The target is a lipocalin family protein from Flavobacterium.

Target sequence: MRKYVILSLLMIFVFSCKPTVDSRSQVNLKGKWTVTNVSYPGSEYFKATSFQIAESKCFVGSTWQFVSNNNTGTMTLNQCTDFSSDIVWSITPEKEFTLKFIGEKAKARKVTQGFRLRIANQTGNSFQLIDKINVGGSVSDLVYQFEKVN

Starting minibinder: SVMRQVLNDEKNPNYKLVVSVEKEDGGFDAIIEILDKSNMNTLVEKEYKVKSGDELVEAIKKVLKENGVEFDEEELKKFLEKAKEMIKELQ

Predicted starting complex, target first:
């Protein structure tokens, strides 16, 4: 009995490794998505800009596709401005969604900064991306609601 | 048309490699990028004009060597083969 308790404790310590990239979460993002809502406190008074591309509300109706086998994809705005880009993405062990807009052409891009957002409320058909923004002198959550396209 | 390959080496905690290729008159325009894995910022961006998959592979190896960036040997080998296939598909 003492022998099996010691082995059990050793097994627990061996399997208590740090998390790796969450491949199940990456598979759950696979496919086509639309942003159905973009919300933040004070949006009736203040405008926020998303990804150095456009006003955050312009992302309502945007279409996104994620390819999980090599962490690529696409994003297209469907209002406000004519924008489309290839993307590179990943999900960290801490459930952060990291993202780079890499353009549609091989040549230089205008958005050099990557982005890191929290992934939340993930299901097979929906998830949220949450960014921290400064609105009216306060830090608030900017929430993108994603819904799976048939 | 633009073709793109991404090396997402799970054993490399620091870097991703992105290679983008577009056909143009007399060859191909290639952009080779090294990204910071933690925030997706671009660390290195180099442009090459190449005429073949072999020239593309040499350009990729040069960028990696010049910046002291190493990937898992098997993952890099698979990626370089995919990069050569991009050239074949664009021809």
């Amino acid at each position: 009995m003492r022998k099996y308790v010691i082995l059990s404790l050793l097994m627990i310590f061996v399997f208590s490794c740090k998390p790796t990239v969450d491949s199940r979460s990456q598979v759950n993002l696979k496919g086509k998505w639309t942003v159905t809502n973009v919300s933040y406190p004070g949006s009736e008074y203040f405008k926020a800009t998303s990804f150095q591309i456009a006003e955050s509300k312009c992302f309502v109706g945007s279409t996104w596709q994620f390819v999980s086998n090599n962490n690529t994809g696409t994003m297209t705005l469907n209002q406000c401005t004519d924008f489309s880009s290839d993307i590179v993405w990943s999900i960290t062990p801490e459930k952060e969604f990291t993202l780079k807009f890499i353009g549609e052409k091989a040549k230089a891009r205008k958005v050099t900064q990557g982005f890191r957002l929290r992934i939340a409320n993930q299901t097979g058909n929906s998830f949220q991306l949450i960014d921290k923004i400064n609105v009216g002198g306060s830090v608030s959550d900017l929430v993108y609601q994603f819904e799976k396209v048939n | 048309s633009v073709m793109r390959q991404v090396l997402n080496d799970e054993k490399n905690p620091n870097y991703k490699l992105v290679v983008s290729v577009e056909k143009e008159d007399g060859g191909f325009d290639a952009i080779i990028e090294i990204l910071d894995k933690s925030n997706m910022n671009t660390l290195v961006e180099k442009e090459y004009k190449v005429k073949s998959g072999d020239e593309l592979v040499e350009a990729i190896k040069k960028v990696l060597k010049e910046n002291g960036v190493e990937f898992d040997e098997e993952e890099l080998k698979k990626f370089l083969e995919k990069a050569k296939e991009m050239i074949k598909e664009l021809q």

All structures and outcomes described here were computed, not measured, with each predicted complex assessed at its binding interface.

## Candidate 1

The binder first received Arg4→Lys + Thr42→Ile. Arg4, in its first strand, lay against target Ile102 and formed a salt bridge with Asp86, while Thr42, in a loop, hydrogen-bonded to target Lys100.

Predicted affinity turned out much lower, and the starting design remained the incumbent. No reliable complex emerged. Lysine has fewer hydrogen-bond donors than arginine and isoleucine lacks a hydroxyl, so either may have weakened a polar anchor.

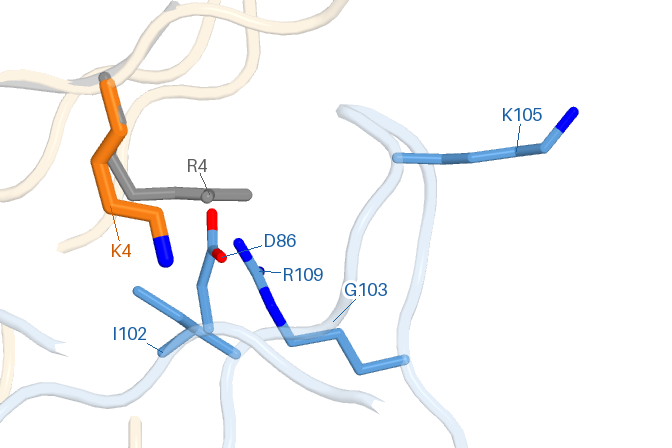
Arg4→Lys overlaid on the earlier pose near target Asp86 and Ile102, with the old side chain gray, the new one orange and target residues blue. These views use one predicted model apiece and draw its polar contacts as dashes; only those that persist from model to model count as bonds in the text.

## Candidate 2

In Val2→Lys + Val6→Leu, the first valine had touched target Lys105 and the second, in strand 1, target Thr72 and Val88.

Were the binder to adopt these substitutions, the predicted result would be a loss of binding, so they were dropped. The binder's placement became uncertain. Charge repulsion from target Lys105, or a poorer fit of the longer leucine, could have been responsible.

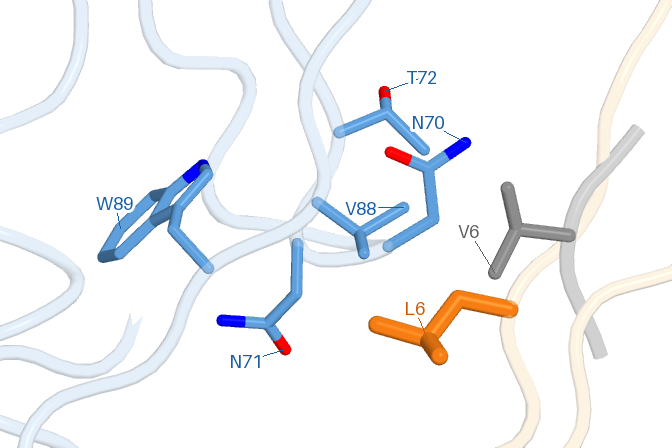
Val6→Leu near target Thr72 and Val88.

## Candidate 3

Val2→Ile + Leu35→Gln altered the binder's contact with target Lys105 and a strand 3 leucine resting against target Lys100.

Judged against the incumbent, the pair conferred greatly diminished predicted binding and was discarded. No dependable pose was found. Glutamine may have been a poor partner for lysine's hydrocarbon stem, though the extra bulk at position 2 could also have mattered.

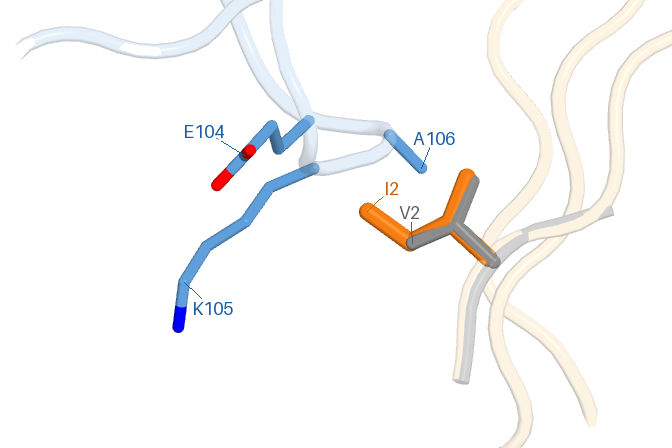
Val2→Ile overlaid on the earlier pose beside target Lys105.

## Candidate 4

Next came Asn8→Met + Ile31→Met. The binder's loop residue Asn8 had hydrogen-bonded to target Asn71, and Ile31, in strand 3, had touched target Ala106 and Lys107.

Predicted affinity turned out much higher, and this candidate became the incumbent. Met8 lay against target Asn71 and Met31 against Lys107. Binder Asp29 also reached that lysine, and Arg4 gained a hydrogen bond to the backbone of target Gly103. Flexible methionines may have let the surfaces settle together, although their separate contributions were unresolved.

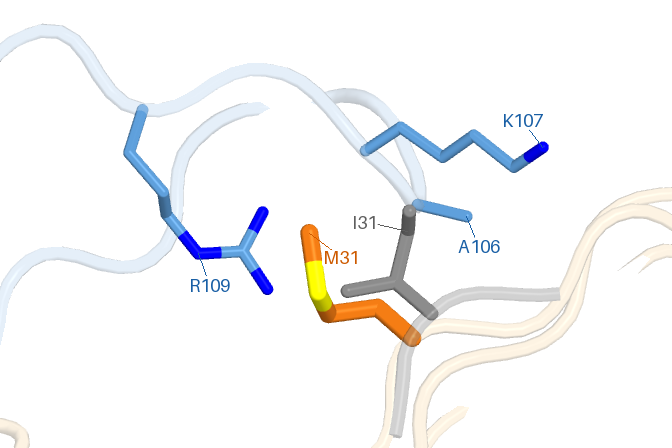
Ile31→Met beside target Ala106 and Lys107.

## Candidate 5

Arg4→Tyr + Met31→Ile restored the original isoleucine opposite target Lys107 and replaced an arginine that now bonded to target Asp86 and the backbone of Gly103 and Lys105.

Adopting both would, by prediction, bring a large loss of binding, so the incumbent stood. The complex could not be modelled reliably. Tyrosine cannot form the salt bridge, a plausible cause, but the reversion may have added to the cost.

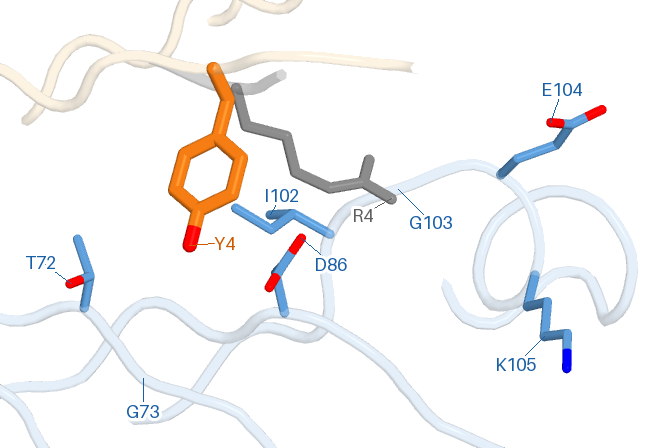
Arg4→Tyr near target Asp86, Ile102 and Gly103.

## Candidate 6

Lys16→Ile + Lys23→Arg changed the binder's second strand. Lys16 had only grazed target Ser90, and Lys23 had made no lasting contact.

Relative to the incumbent, the pair improved predicted binding and was carried forward. Neither new side chain engaged the target consistently. However, binder Met8 gained target Val21 and Ser90, and binder Glu10 formed a backbone hydrogen bond with target Thr20. The benefit was probably indirect, perhaps because strand-favoring isoleucine steadied the adjoining loop.

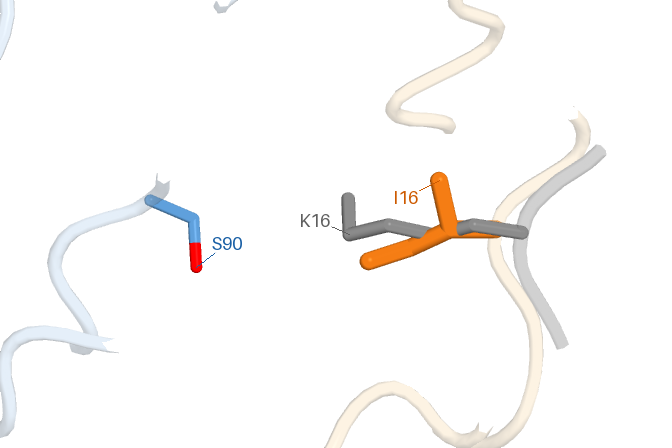
Lys16→Ile near target Ser90.

## Candidate 7

In Ser20→Ala + Glu45→Leu, the binder's strand 2 serine had rested against target Ala106, while its strand 4 glutamate had brushed target Arg109.

Computed affinity came out much lower, and the pair was rejected. Neither replacement held a target contact. Binder Leu17 gained target Ile102, but Met8 lost target Ser90 and Asp29 lost target Lys107. Removing a hydroxyl and a complementary charge may have loosened the fit.

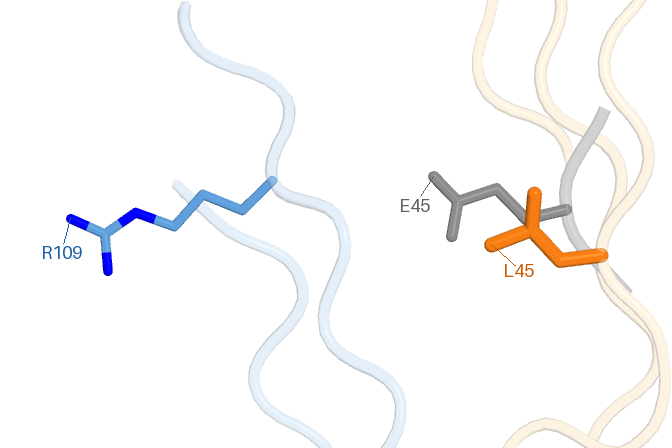
Glu45→Leu near target Arg109.

## Candidate 8

Glu22→Phe + Lys37→Glu replaced a strand 2 glutamate at the fringe of target Lys105 and Ala106, and a loop lysine hydrogen-bonded to target Thr20.

With these substitutions, the binder would be expected to lose much of its binding, and neither was kept. Its position could not be established. Glutamate cannot donate a hydrogen bond as lysine does, and phenylalanine may have suited the charged target loop poorly.

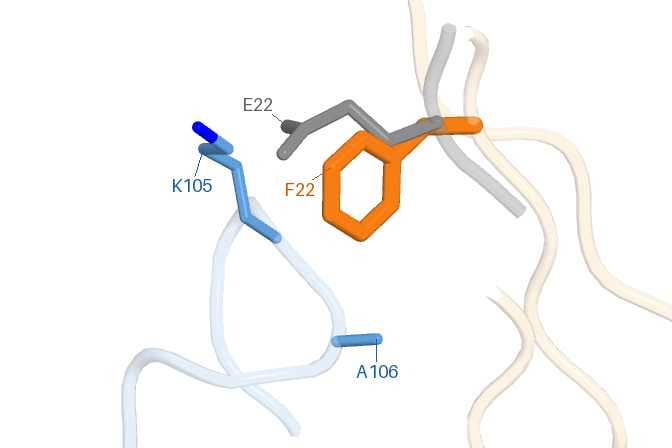
Glu22→Phe beside target Lys105 and Ala106.

## Candidate 9

Met8→Ala + Met31→Thr shortened the binder side chains touching, respectively, target Val21, Asn71 and Ser90, and target Lys107.

Against the incumbent, predicted binding was greatly diminished, and both methionines stayed. The binder moved, Ala8 touched only target Asn70 and Asn71, and Thr31 disengaged. Binder Glu10 also lost its backbone pairing with target Thr20. Reach therefore seemed important at one or both positions.

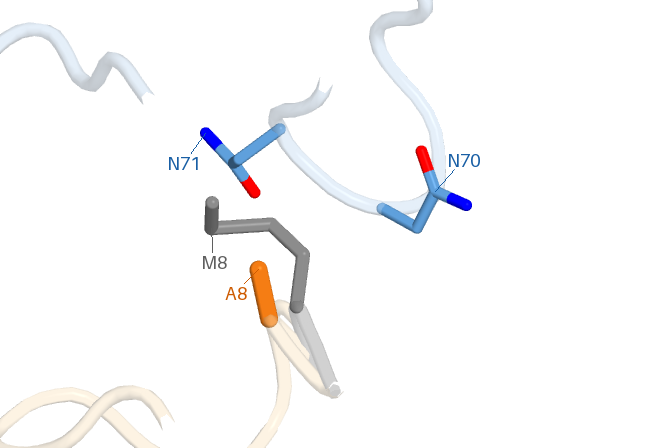
Met8→Ala near target Asn70 and Asn71, with the old binder overlaid on the new pose.

## Candidate 10

Met3→Lys + Asn14→Tyr involved binder residues in strand 1 and a loop, neither in regular contact with the target.

Predicted affinity turned out higher, making this the new incumbent. Both replacements also stayed clear of the target, although binder Glu22 now lay against target Ala106. The contacts did not readily explain the gain.

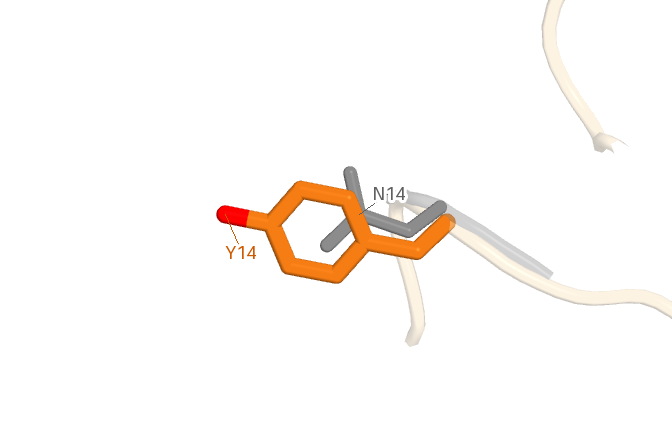
Asn14→Tyr, with no target residue close enough to be drawn.

## Candidate 11

Arg4→Ile + Asn39→Gln replaced the binder's salt-bridge partner for target Asp86 and a loop residue whose backbone bonded to that of target Phe115.

Were both adopted, the modelled result would be a large loss of binding, so the incumbent was retained. In the altered pose, Ile4 still touched target Asp86 and Ile102 but made none of arginine's polar bonds, and Gln39 came away. Nonpolar contact alone appeared insufficient at position 4, though the loop change may have shared the blame.

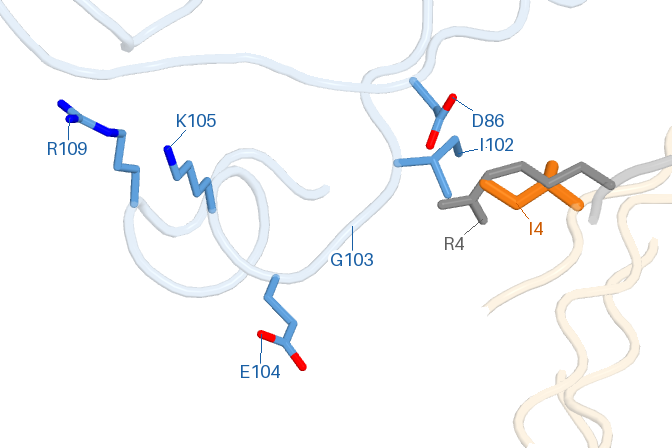
Arg4→Ile near target Asp86 and Ile102.

## Candidate 12

In Val2→Leu + Glu33→Phe, the binder's valine had touched target Lys105, and its strand 3 glutamate had formed a salt bridge with target Arg109.

Compared with the incumbent, the pair sharply reduced predicted binding and was set aside. No trustworthy arrangement emerged. Losing the charge pair was a likely cause, although every candidate that enlarged Val2 had also fared worse.

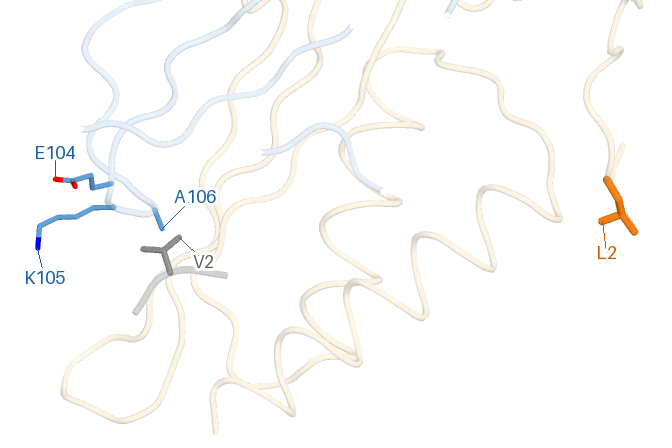
Val2→Leu overlaid on the earlier pose beside target Lys105.

## Candidate 13

Pro13→Ala + Ser20→Ala changed a binder loop proline that skimmed target Thr20 and the serine against target Ala106.

Predicted affinity proved much lower, leaving the incumbent in place. Neither alanine maintained contact, and the binder moved, separating its Met8 from target Val21. A second decline with Ser20→Ala cast suspicion on that substitution, but losing proline may also have slackened the loop.

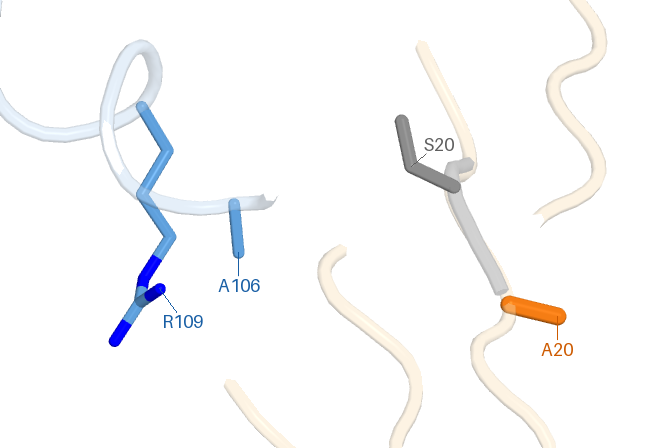
Ser20→Ala near target Ala106 and Arg109.

## Candidate 14

Glu33→Trp + Thr42→Gln replaced the binder's partner for target Arg109 and a threonine bonded to target Lys100 and, through its backbone, to target Thr112.

Taking on both would be expected to weaken binding greatly, and they were declined. As the binder repositioned, Trp33 met target Lys100. Gln42 kept the hydrogen bond to that lysine but lost the backbone pairing. Aromatic contact apparently did not compensate for the missing polar bonds.

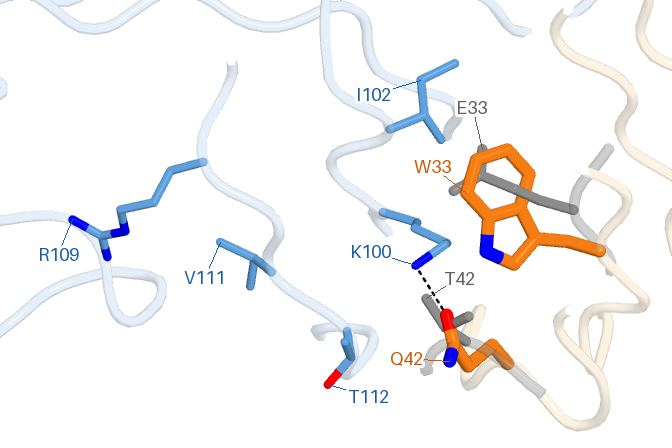
Glu33→Trp + Thr42→Gln near target Lys100, Arg109 and Thr112.

## Candidate 15

In Glu22→Trp + Glu45→Ile, binder Glu22 had hydrogen-bonded to the backbone of target Ala106, whereas Glu45 had no persistent contact.

Judged against the incumbent, the pair diminished predicted binding and was not kept. Trp22 touched target Lys105, while Ile45 and binder Glu47 engaged target Arg109. However, binder Arg4 lost its bonds to the target backbone at Gly103 and Lys105, suggesting that the bulky ring had disturbed this loop.

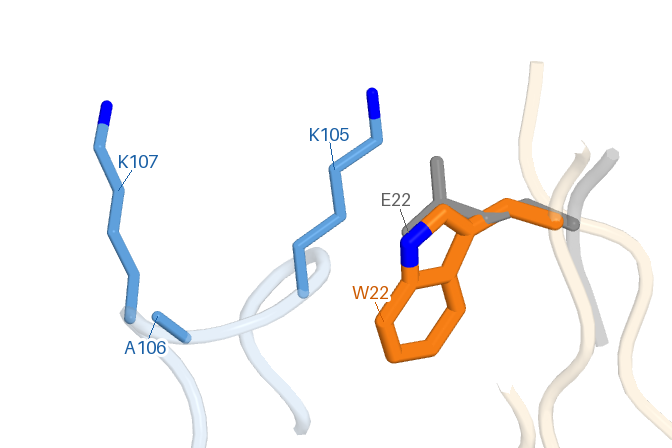
Glu22→Trp beside target Lys105, Ala106 and Lys107.

## Candidate 16

Asp9→Tyr + Lys49→Asn replaced a binder loop aspartate grazing target Thr20 and a strand 4 lysine close to the like-charged target Lys107.

Modelled affinity turned out much lower, and the incumbent remained. Neither new residue held a contact, and binder Arg4 no longer rested against target Asp86 and Ile102. Any relief of repulsion was apparently outweighed, but why Arg4 was affected was unclear.

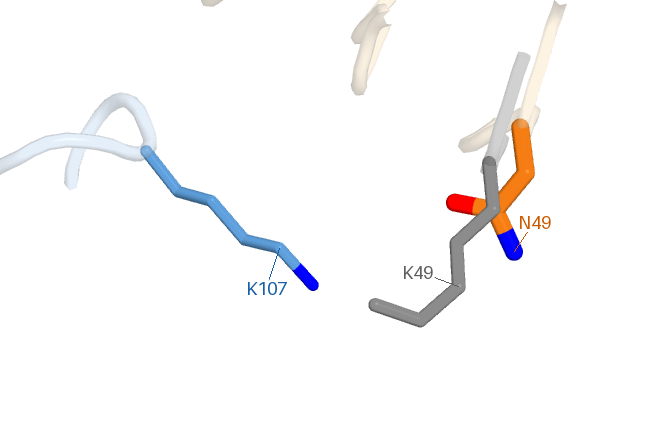
Lys49→Asn near target Lys107.

## Candidate 17

Asn12→Thr + Met40→Ile changed two binder loop residues. Asn12 had brushed target Thr20, whereas Met40 had nestled among target Val88, Trp89, Thr98, Leu99 and Lys100.

Were the binder to carry both, predicted binding would fall steeply, so neither was retained. Thr12 still brushed target Thr20, but Ile40 merely grazed target Arg116 in a displaced pose. Short, branched isoleucine probably could not reach into the patch that methionine had filled.

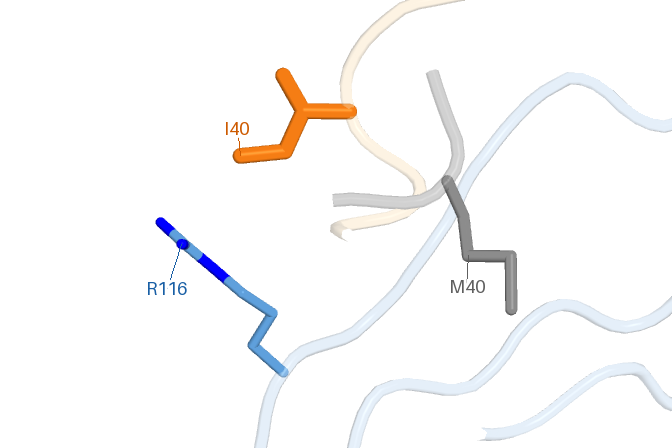
Met40→Ile near target Arg116, with the old binder overlaid on the new pose.

## Candidate 18

In Glu10→Arg + Ser20→Tyr, the binder's glutamate had touched target Val21 and hydrogen-bonded to target Thr20 and Ser23, while its serine had adjoined target Ala106.

Relative to the incumbent, the pair greatly diminished predicted binding and was rejected. No credible complex was obtained. Arginine may have disrupted the loop's bonding, and tyrosine may have overfilled a site where alanine had seemed too small.

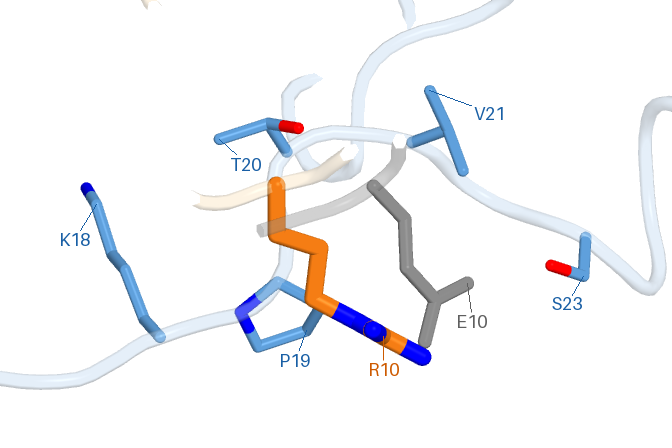
Glu10→Arg overlaid on the earlier pose near target Thr20, Val21 and Ser23.

## The resulting design

Candidate 10 was the best overall, with a confidently modelled interface and predicted binding far better than at the start. It carried Met3→Lys + Asn8→Met + Asn14→Tyr + Lys16→Ile + Lys23→Arg + Ile31→Met.

Final sequence: SVKRQVLMDEKNPYYILVVSVEREDGGFDAMIEILDKSNMNTLVEKEYKVKSGDELVEAIKKVLKENGVEFDEEELKKFLEKAKEMIKELQ

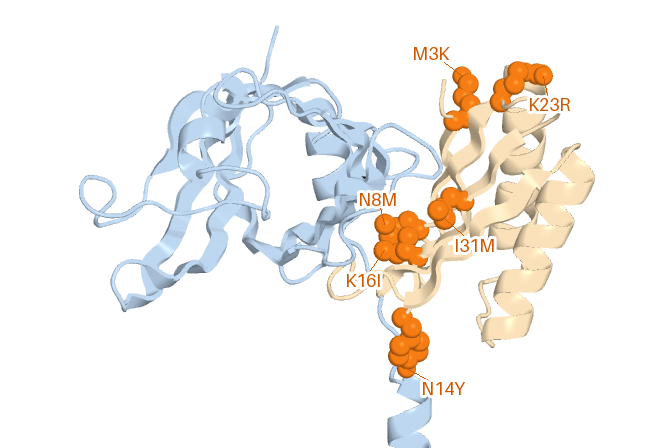
The whole final complex, with the target pale blue, the binder pale orange and side chains differing from the start as orange spheres.

Because substitutions came in pairs, preferences at single positions remained inferences. The predictions favored long, flexible, nonpolar binder side chains at Met40, on the target patch around Val88 and Leu99; at Met8, among target Val21, Asn71 and Ser90; and at Met31, against target Lys107. They also favored keeping binder Val2, Val6 and Leu35 against target Lys105, Val88 and Lys100, respectively.

Among polar contacts, they favored binder Arg4 for target Asp86 and the nearby loop backbone, and the binder's acidic Asp29 and Glu33 for target Lys107 and Arg109. Binder Glu10 and Lys37 held the target segment around Thr20, small polar Ser20 and acidic Glu22 met target Ala106, and binder residues 38 to 42 bonded along the target from Thr112 to Arg116.

The changes to avoid, on these predictions, were replacing Arg4, shortening the interface methionines, and putting aromatic rings at binder positions 20, 22 or 33. New nonpolar contacts tended not to repay the loss of established salt bridges and backbone hydrogen bonds.